# A minibinder against a bacterial YybH family protein

Target sequence: MTKRDDETAIRAVFETLSAAFRERDAVRIARQYAPDALIYDLAPPLGHVGMDTKSLEAWLATWQGPIEHTIRDLRISTDGDLALAHSLVHVGATTKQGERAEWWMRATAGLRRANGGWKIVHEHTSVPFHMDGSFRAATDLEP

Starting binder sequence: MSREERERLLREAEEKRAGMSDREYARYIKGFEELPGLTEEESYVFFAAQVYFFENGLTKEELARYVGEETAEEIAKTAAIMLLAWPGFF

Computed backbone of the complex, before any changes:
Amino acid sequence: MTKRDDETAIRAVFETLSAAFRERDAVRIARQYAPDALIYDLAPPLGHVGMDTKSLEAWLATWQGPIEHTIRDLRISTDGDLALAHSLVHVGATTKQGERAEWWMRATAGLRRANGGWKIVHEHTSVPFHMDGSFRAATDLEP
Amino acid sequence: MSREERERLLREAEEKRAGMSDREYARYIKGFEELPGLTEEESYVFFAAQVYFFENGLTKEELARYVGEETAEEIAKTAAIMLLAWPGFF
Repeated sequence: MTKRDDETAIRAVFETLSAAFRERDAVRIARQYAPDALIYDLAPPLGHVGMDTKSLEAWLATWQGPIEHTIRDLRISTDGDLALAHSLVHVGATTKQGERAEWWMRATAGLRRANGGWKIVHEHTSVPFHMDGSFRAATDLEP
Repeated sequence: MSREERERLLREAEEKRAGMSDREYARYIKGFEELPGLTEEESYVFFAAQVYFFENGLTKEELARYVGEETAEEIAKTAAIMLLAWPGFF
């Protein structure tokens, strides 16, 4: 397999992930991750392992309409069965009560080739702090 | 939840809310001081969101009757942000 073929396959992972968020499909979201993927999310705790489909379904049920997951500036580096991907991601959703939340965040992912294709084995998302003394999460930045 | 049940719960919450600050009410109901990684204020906002937006089906307008319009708006916005950031809350 070539590096171009691997990059195409990895882009398909992220395209599938974005579509699955839009469709609020917990199983398709979870399928992009290795069962033991190490995930560093924005919220506590500092990290967790795996994508629990039951918890994800409960979370998805709090939103109405599509969940936006839009990837920009995706860059992929491959070396054998490992890959590094990084991007900016816009996430957005509206609660069933009509409250909108959205932001741009940084995303870094490690992927491993396994039987049946590439899987995310590590994902790290973050937003900067405002450096005005408040140190609030800077959920108001745009690329 | 039926409309009658929601109205009854609002009346009960109103009675218990009387004489309490937002922080006192959160502590009285319990649960949010034990959440890891959250301040007391963040825990109160999450509790309010859980009670009013998800479990009890309250609107922002109904919440405002307890805490005022400005505070209800801030709670609702903050809860949506925290919820979006926290898929693992559940």

All structures here are computed models of target and binder, and every outcome is a prediction rather than a measurement.

## Helix 5 and the tail

In round 1, the predicted grip of the Phe54Asp+Leu84Val variant on the target loosens sharply. In the starting design, our template, Leu84 in helix 5 nestles against the target's Trp63, Val91, Ala101 and Trp103, while helix 3's Phe54 makes no lasting contact. The variant has no reliable placement. Valine may be too short for this hydrophobic patch, though the new charge could also matter.

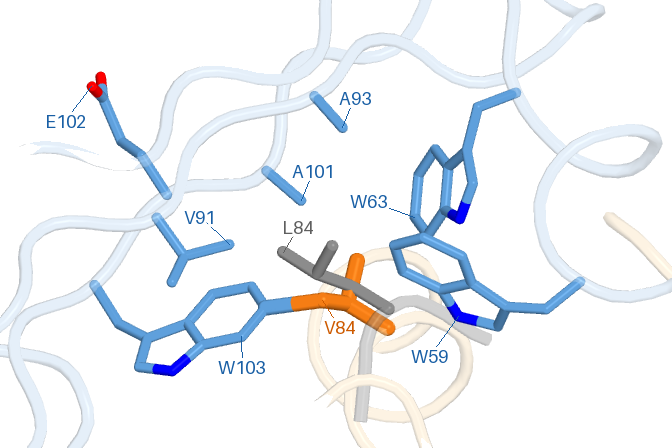
Leu84Val near the target's Trp63, Val91 and Trp103, with the old side chain gray, the new one orange and target residues blue. Each close-up shows one of several predicted models, with close polar atoms joined by dashes; a bond that most other predictions lack is treated as absent in the text.

According to the prediction, Ala85Tyr+Pro87Asn in round 2 makes the binder much worse at holding the target. Ala85 lies against the target's Leu42 and Trp103, and Pro87, in the tail after helix 5, rests on target Trp59. No dependable complex emerges, perhaps because tyrosine crowds a tight spot or asparagine suits the tryptophan ring poorly.

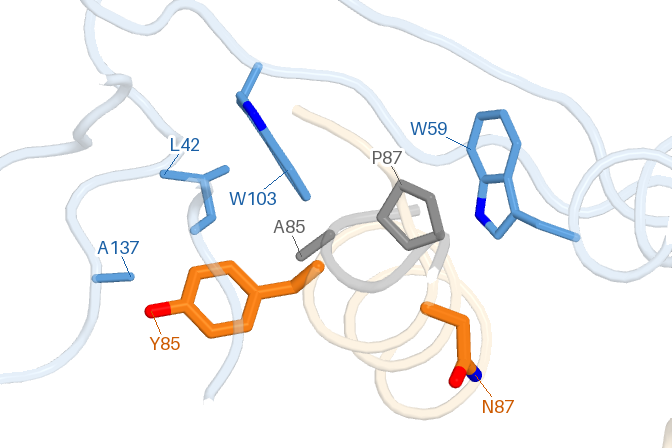
Ala85Tyr+Pro87Asn with the target's Leu42, Trp59 and Trp103.

Here is the call for Glu7Arg+Phe90Arg in round 3: predicted binding is roughly flat, so the template stays. Position 7 in helix 1 is out of contact either way. The terminal Phe90 covers the target's Ala58, Trp59 and Thr62, and its backbone hydrogen-bonds to target Ser55. Arginine trades all this for a hydrogen bond to Thr62, suggesting that the ring is dispensable.

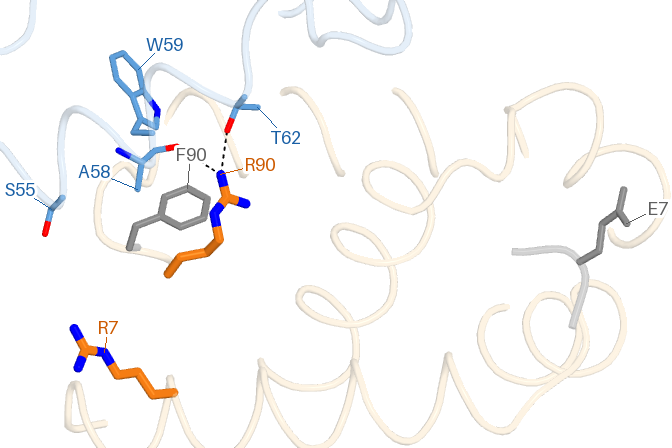
Phe90Arg, made with Glu7Arg, beside the target's Ser55, Ala58, Trp59 and Thr62.

In round 4, Gly37Ala+Ala80Arg+Ile81Asn greatly loosens the modelled grip. Gly37 is a loop residue with no regular contact, but Ala80 meets the target's Glu99 and Ile81 leans on target Trp103. Arginine might in principle pair with that glutamate, yet the variant's position is unresolved. Added bulk at 80 or lost hydrophobic cover at 81 could be responsible.

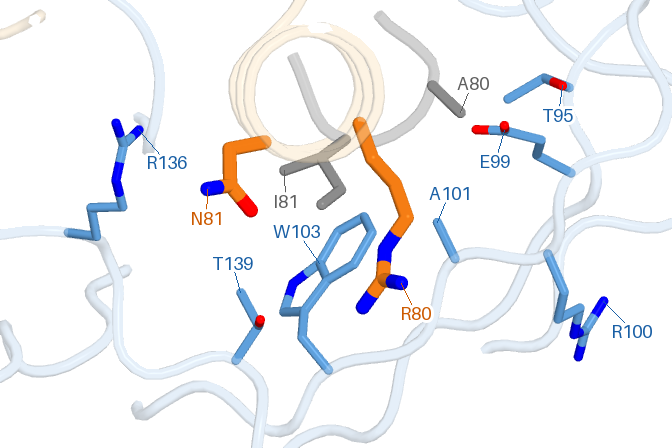
Ala80Arg and Ile81Asn near the target's Glu99, Ala101 and Trp103.

Round 5's Leu83Gln+Leu84His+Pro87Gln is predicted to make the binder far worse at holding on, with no trustworthy placement. Leu83 touches the target's Thr62 and Trp63, and its backbone hydrogen-bonds to target Trp59. Together with Leu84 and Pro87, it gives the target's tryptophans a nonpolar partner. Polar replacements probably pay too much to shed their water here.

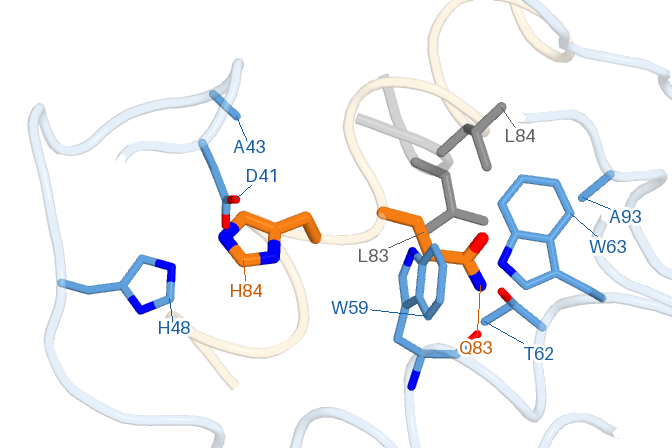
Leu84His and Leu83Gln laid onto the earlier design's pose, near the target's Trp59, Thr62 and Trp63.

The call for Gly37Gln+Ala76Asn+Ala85Ile in round 6 is that predicted binding is far down, and the docking is uncertain. The loop change has no contact to disturb, whereas helix 5's Ala76 sits against the target's Glu99. Branched isoleucine may not fit where Ala85 meets target Leu42 and Trp103, and asparagine tends to weaken helices.

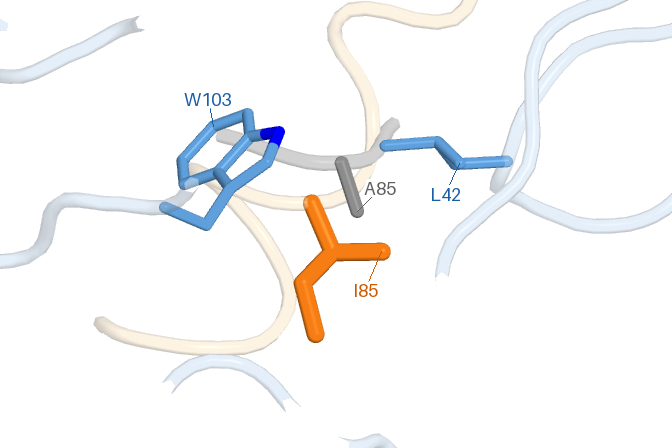
Ala85Ile beside the target's Leu42 and Trp103.

With Phe53Tyr+Lys77Gln+Ala85Leu in round 7, the predicted grip loosens. In the template, helix 3's Phe53 contacts the target's Gln97, and helix 5's Lys77 only grazes target Glu99. The variant finds no convincing position. Another large residue at 85 points to limited room, although it never changes alone.

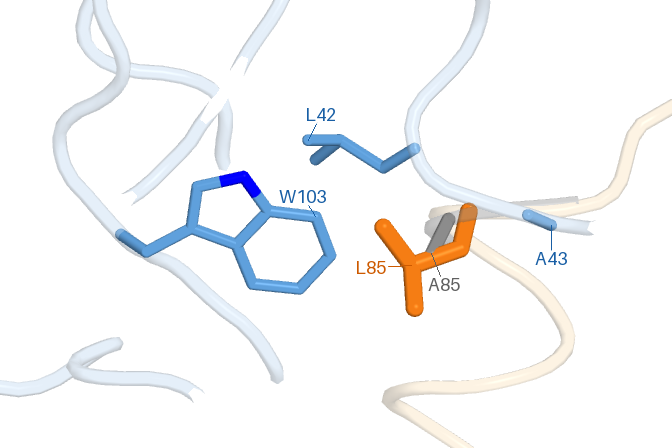
Ala85Leu with the target's Leu42, Ala43 and Trp103.

According to the prediction, round 8's Ile81Leu+Leu84Ile+Ala85Gly makes the binder worse at holding the target. All three original residues touch the target's Trp103, and their replacements yield no reliable complex. The leucine and isoleucine swaps preserve greasiness, so shape may matter too. Glycine also removes a methyl group and makes the helix more flexible.

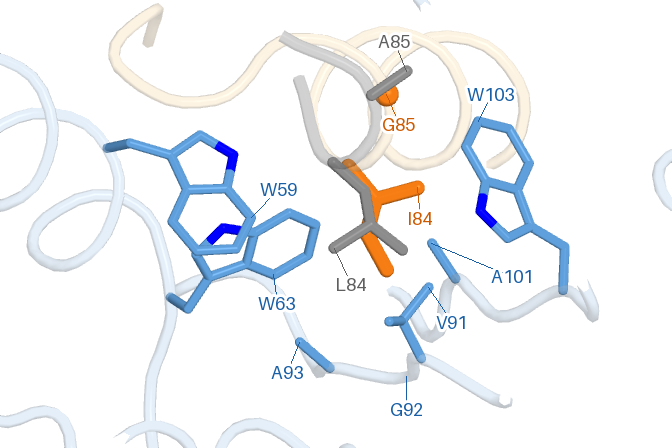
Leu84Ile and Ala85Gly near the target's Trp63, Val91 and Trp103.

## Helix 3 and the rim of the site

Here is the call for Tyr52Asp+Glu55Met+Gly88Ser in round 9: predicted binding is up substantially, and this becomes the template. None of the old residues makes a lasting contact. Now Met55 in helix 3 reaches the target's Thr62, and Ser88 in the tail meets target His48, while the binder's Asp52 makes no contact.

Elsewhere, the binder's Arg3 gains a salt bridge to target Asp52 and a hydrogen bond to target Ser55, as Phe53 leaves target Gln97 and Ala85 leaves target Leu42. A wider footprint plausibly explains the gain, but no single mutation can claim it.

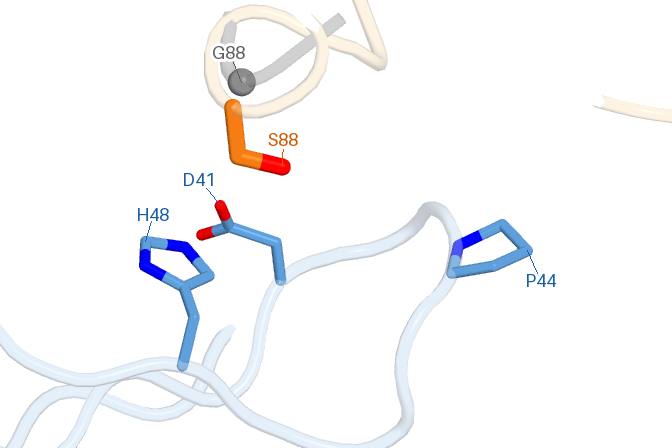
Gly88Ser beside the target's Asp41, Pro44 and His48.

## The tryptophan patch

In round 10, the modelled grip of the Ala76Leu+Leu84Phe+Pro87Arg variant loosens. Leu76 keeps alanine's contact with the target's Glu99. Phe84 stays in the tryptophan patch, giving up target Ala101 but reaching Ile67, Gly92 and Ala93. Arg87 retains target Trp59 and adds Leu56 and a salt bridge to Asp41. These richer contacts do not explain the decline.

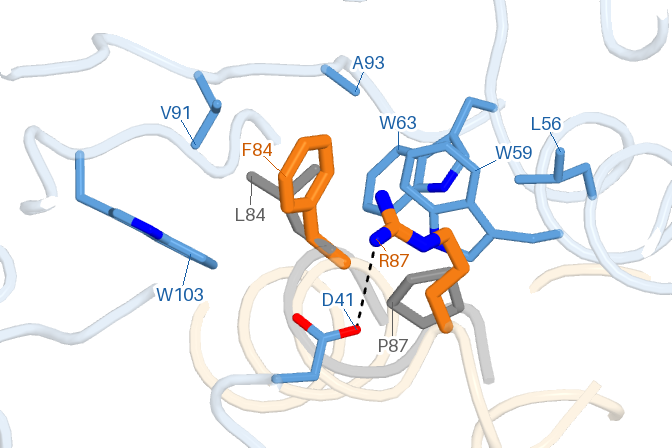
Leu84Phe and Pro87Arg among the target's Asp41, Trp59, Trp63 and Trp103.

## Helix 1 and the outer contacts

Arg3Pro+Glu40Gln+Lys77His, in round 11, is predicted to make the binder worse at holding the target. Proline loses Arg3's bonds to the target's Asp52 and Ser55, the most visible cost. Gln40 in helix 3 drops a faint touch on target Pro44, and His77 stays marginal, brushing target Glu99 and Arg100.

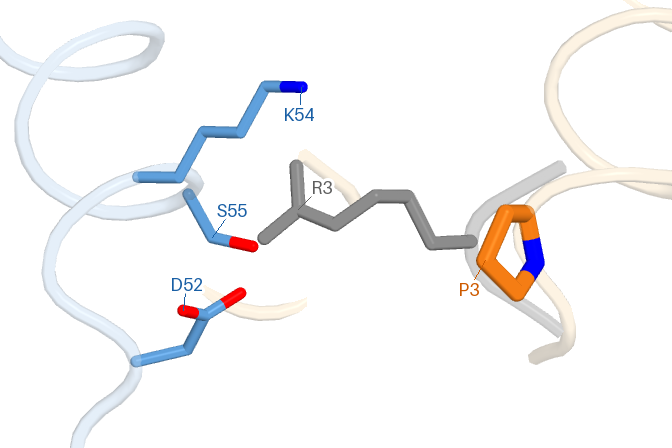
Arg3Pro near the target's Asp52, Lys54 and Ser55.

The call for Arg3Asp+Trp86Met+Phe90Tyr in round 12: predicted binding is down steeply. Asp3 loses arginine's bonds and shares the charge of the target's Asp52. In the tail, Trp86 lies on target Ala43 and Pro44 and hydrogen-bonds to the Pro44 backbone, whereas methionine, which has no ring NH to donate, keeps only Ala43. Tyr90 slips off target Thr62. Since position 90 tolerated arginine, the other two mutations are likelier causes.

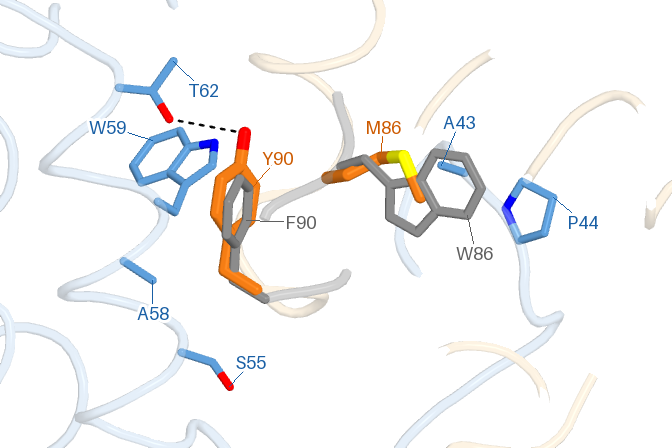
Phe90Tyr and Trp86Met with the target's Ala43, Pro44, Trp59 and Thr62.

In round 13, the predicted grip of the Phe47Met+Gln50Met+Ala79Tyr variant tightens, making it the template. Helix 3 positions 47 and 50 have no steady target contact before or after. In helix 5, Tyr79 reaches the target's Thr95, which alanine did not, while the binder's Phe54 leaves that residue. Met55 adds target Ala61, and Ala85 regains target Leu42. The ring's reach may help, as may repacking within the binder.

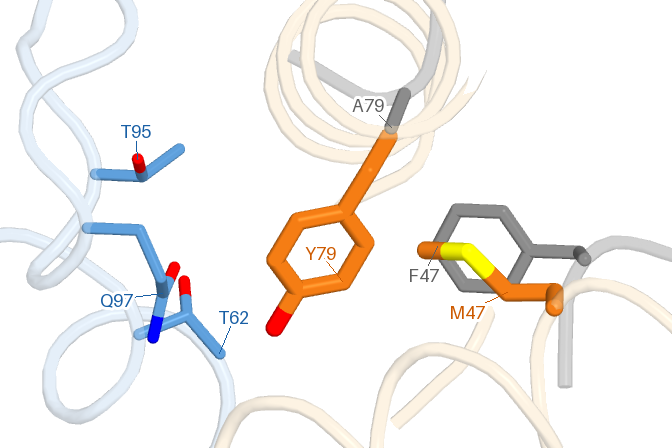
Ala79Tyr and Phe47Met near the target's Thr62, Thr95 and Gln97.

According to the prediction, Arg3Met+Phe54Leu+Lys77Leu in round 14 leaves the binder much worse at holding the target. Uncharged Met3 cannot keep the salt bridge to target Asp52. Phe54 by now rests on the target's Gln97 and hydrogen-bonds to it through the backbone, and leucine does neither. Position 77 remains peripheral. The binder's Met55 and Ser88 also lose their partners, suggesting a shift across the rim.

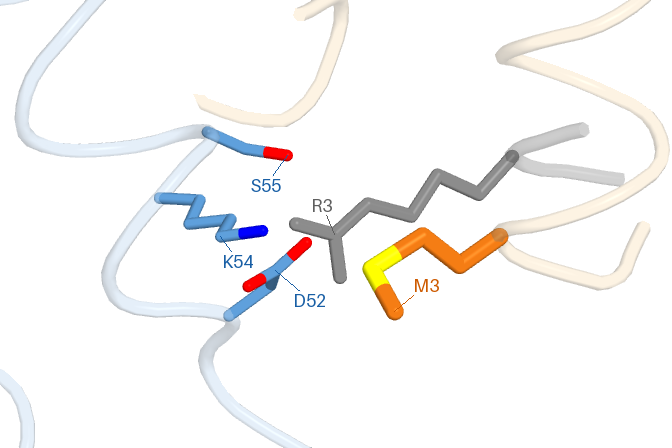
Arg3Met beside the target's Asp52, Lys54 and Ser55.

For Phe54Tyr+Leu58Phe+Phe90Ile in round 15, the call is that predicted binding is far down. Tyr54 still touches the target's Gln97 but lacks the hydrogen bond, and loop residue 58 loses its slight contact there. Ile90 keeps target Ala58, Trp59 and Thr62 but releases Ser55. The binder's Met55 again disengages and Arg3's salt bridge breaks, so helix 3 may be sitting differently.

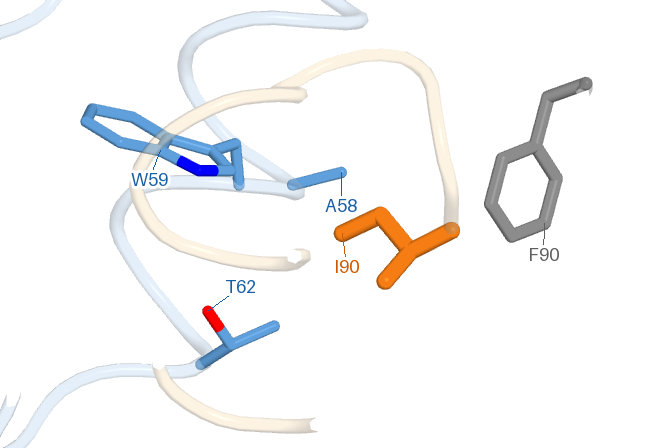
Phe90Ile with the target's Ala58, Trp59 and Thr62, the old binder laid onto the new pose.

## Helix 2

With Tyr25Phe+Glu33Leu in round 16, the modelled grip tightens, and the variant becomes the template. Neither position contacts the target before or after. Arg3 even loses its salt bridge to target Asp52, and the binder's Glu73 nears the like-charged target Glu99. The contacts do not account for the gain, though more hydrophobic side chains might steady the binder's fold.

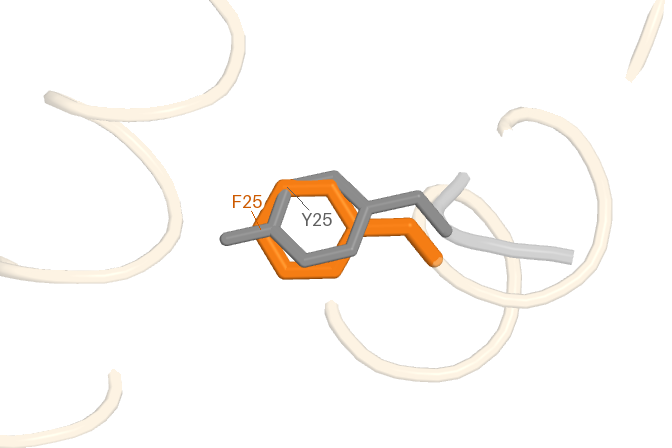
Tyr25Phe, with no target residue close enough to be drawn.

## The Thr95 and His48 contacts

Round 17's Tyr79Ala+Ser88Gly is predicted to make the binder far worse at holding the target. Both positions return to their starting residues, losing contact with the target's Thr95 and His48, respectively. The pair evidently matters, though their separate shares are unknown.

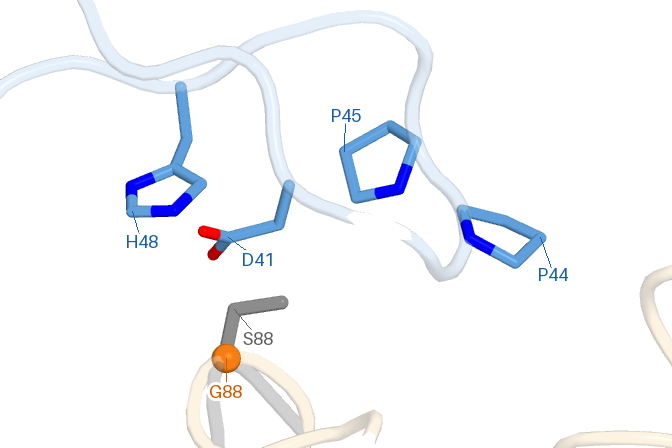
Ser88Gly near the target's Asp41, Pro44, Pro45 and His48.

## The Gln97 and Trp103 contacts

Here is the call for Phe54Met+Ile81Pro+Leu84Gln in round 18: predicted binding is down heavily, with no credible placement. The mutations replace the ring on the target's Gln97 and both branched side chains on target Trp103. Proline probably distorts helix 5, and glutamine brings polarity into the hydrophobic patch.

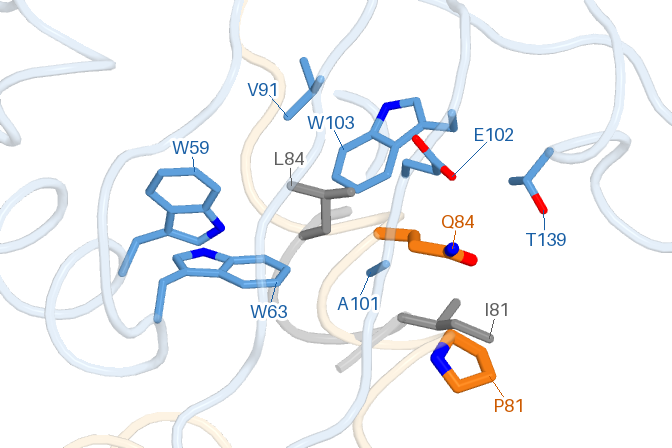
Leu84Gln and Ile81Pro near the target's Trp63, Val91 and Trp103.

## What the target wants

The best design is the round 16 template, carrying Tyr25Phe+Glu33Leu+Phe47Met+Gln50Met+Tyr52Asp+Glu55Met+Ala79Tyr+Gly88Ser. It is predicted to bind far better than the start, with a confidently modelled interface.

Final binder sequence: MSREERERLLREAEEKRAGMSDREFARYIKGFLELPGLTEEESYVFMAAMVDFFMNGLTKEELARYVGEETAEEIAKTYAIMLLAWPSFF

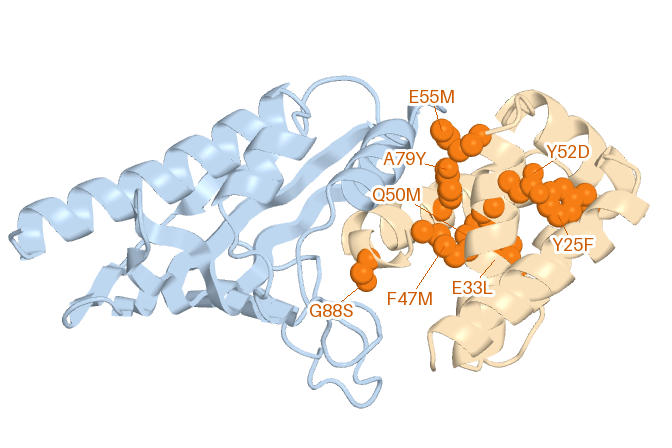
The whole final complex, with the target pale blue, the binder pale orange and side chains that differ from the start as orange spheres.

The predictions favor a closely fitted nonpolar face against the target's Trp59, Trp63 and Trp103: aliphatic Ile81, Leu83 and Leu84, small Ala80 and Ala85, and compact Pro87. Trp86 adds a ring and a hydrogen bond at the target's Ala43 and Pro44.

Around this core, they favor Phe54 at target Gln97, a long nonpolar Met55 at target Ala61 and Thr62, aromatic Tyr79 at target Thr95, and small Ser88 at target His48. The binder's Lys60 supplies a positive charge for target Glu99. Position 90 tolerates arginine, and Arg3's salt bridge appears dispensable, although every variant replacing Arg3 fares worse.

Because mutations always come in groups, these preferences are inferences. The predictions argue against polar residues in the core, any size change at 85, proline within helix 5, and replacing Phe54 or Leu84, even with similar side chains.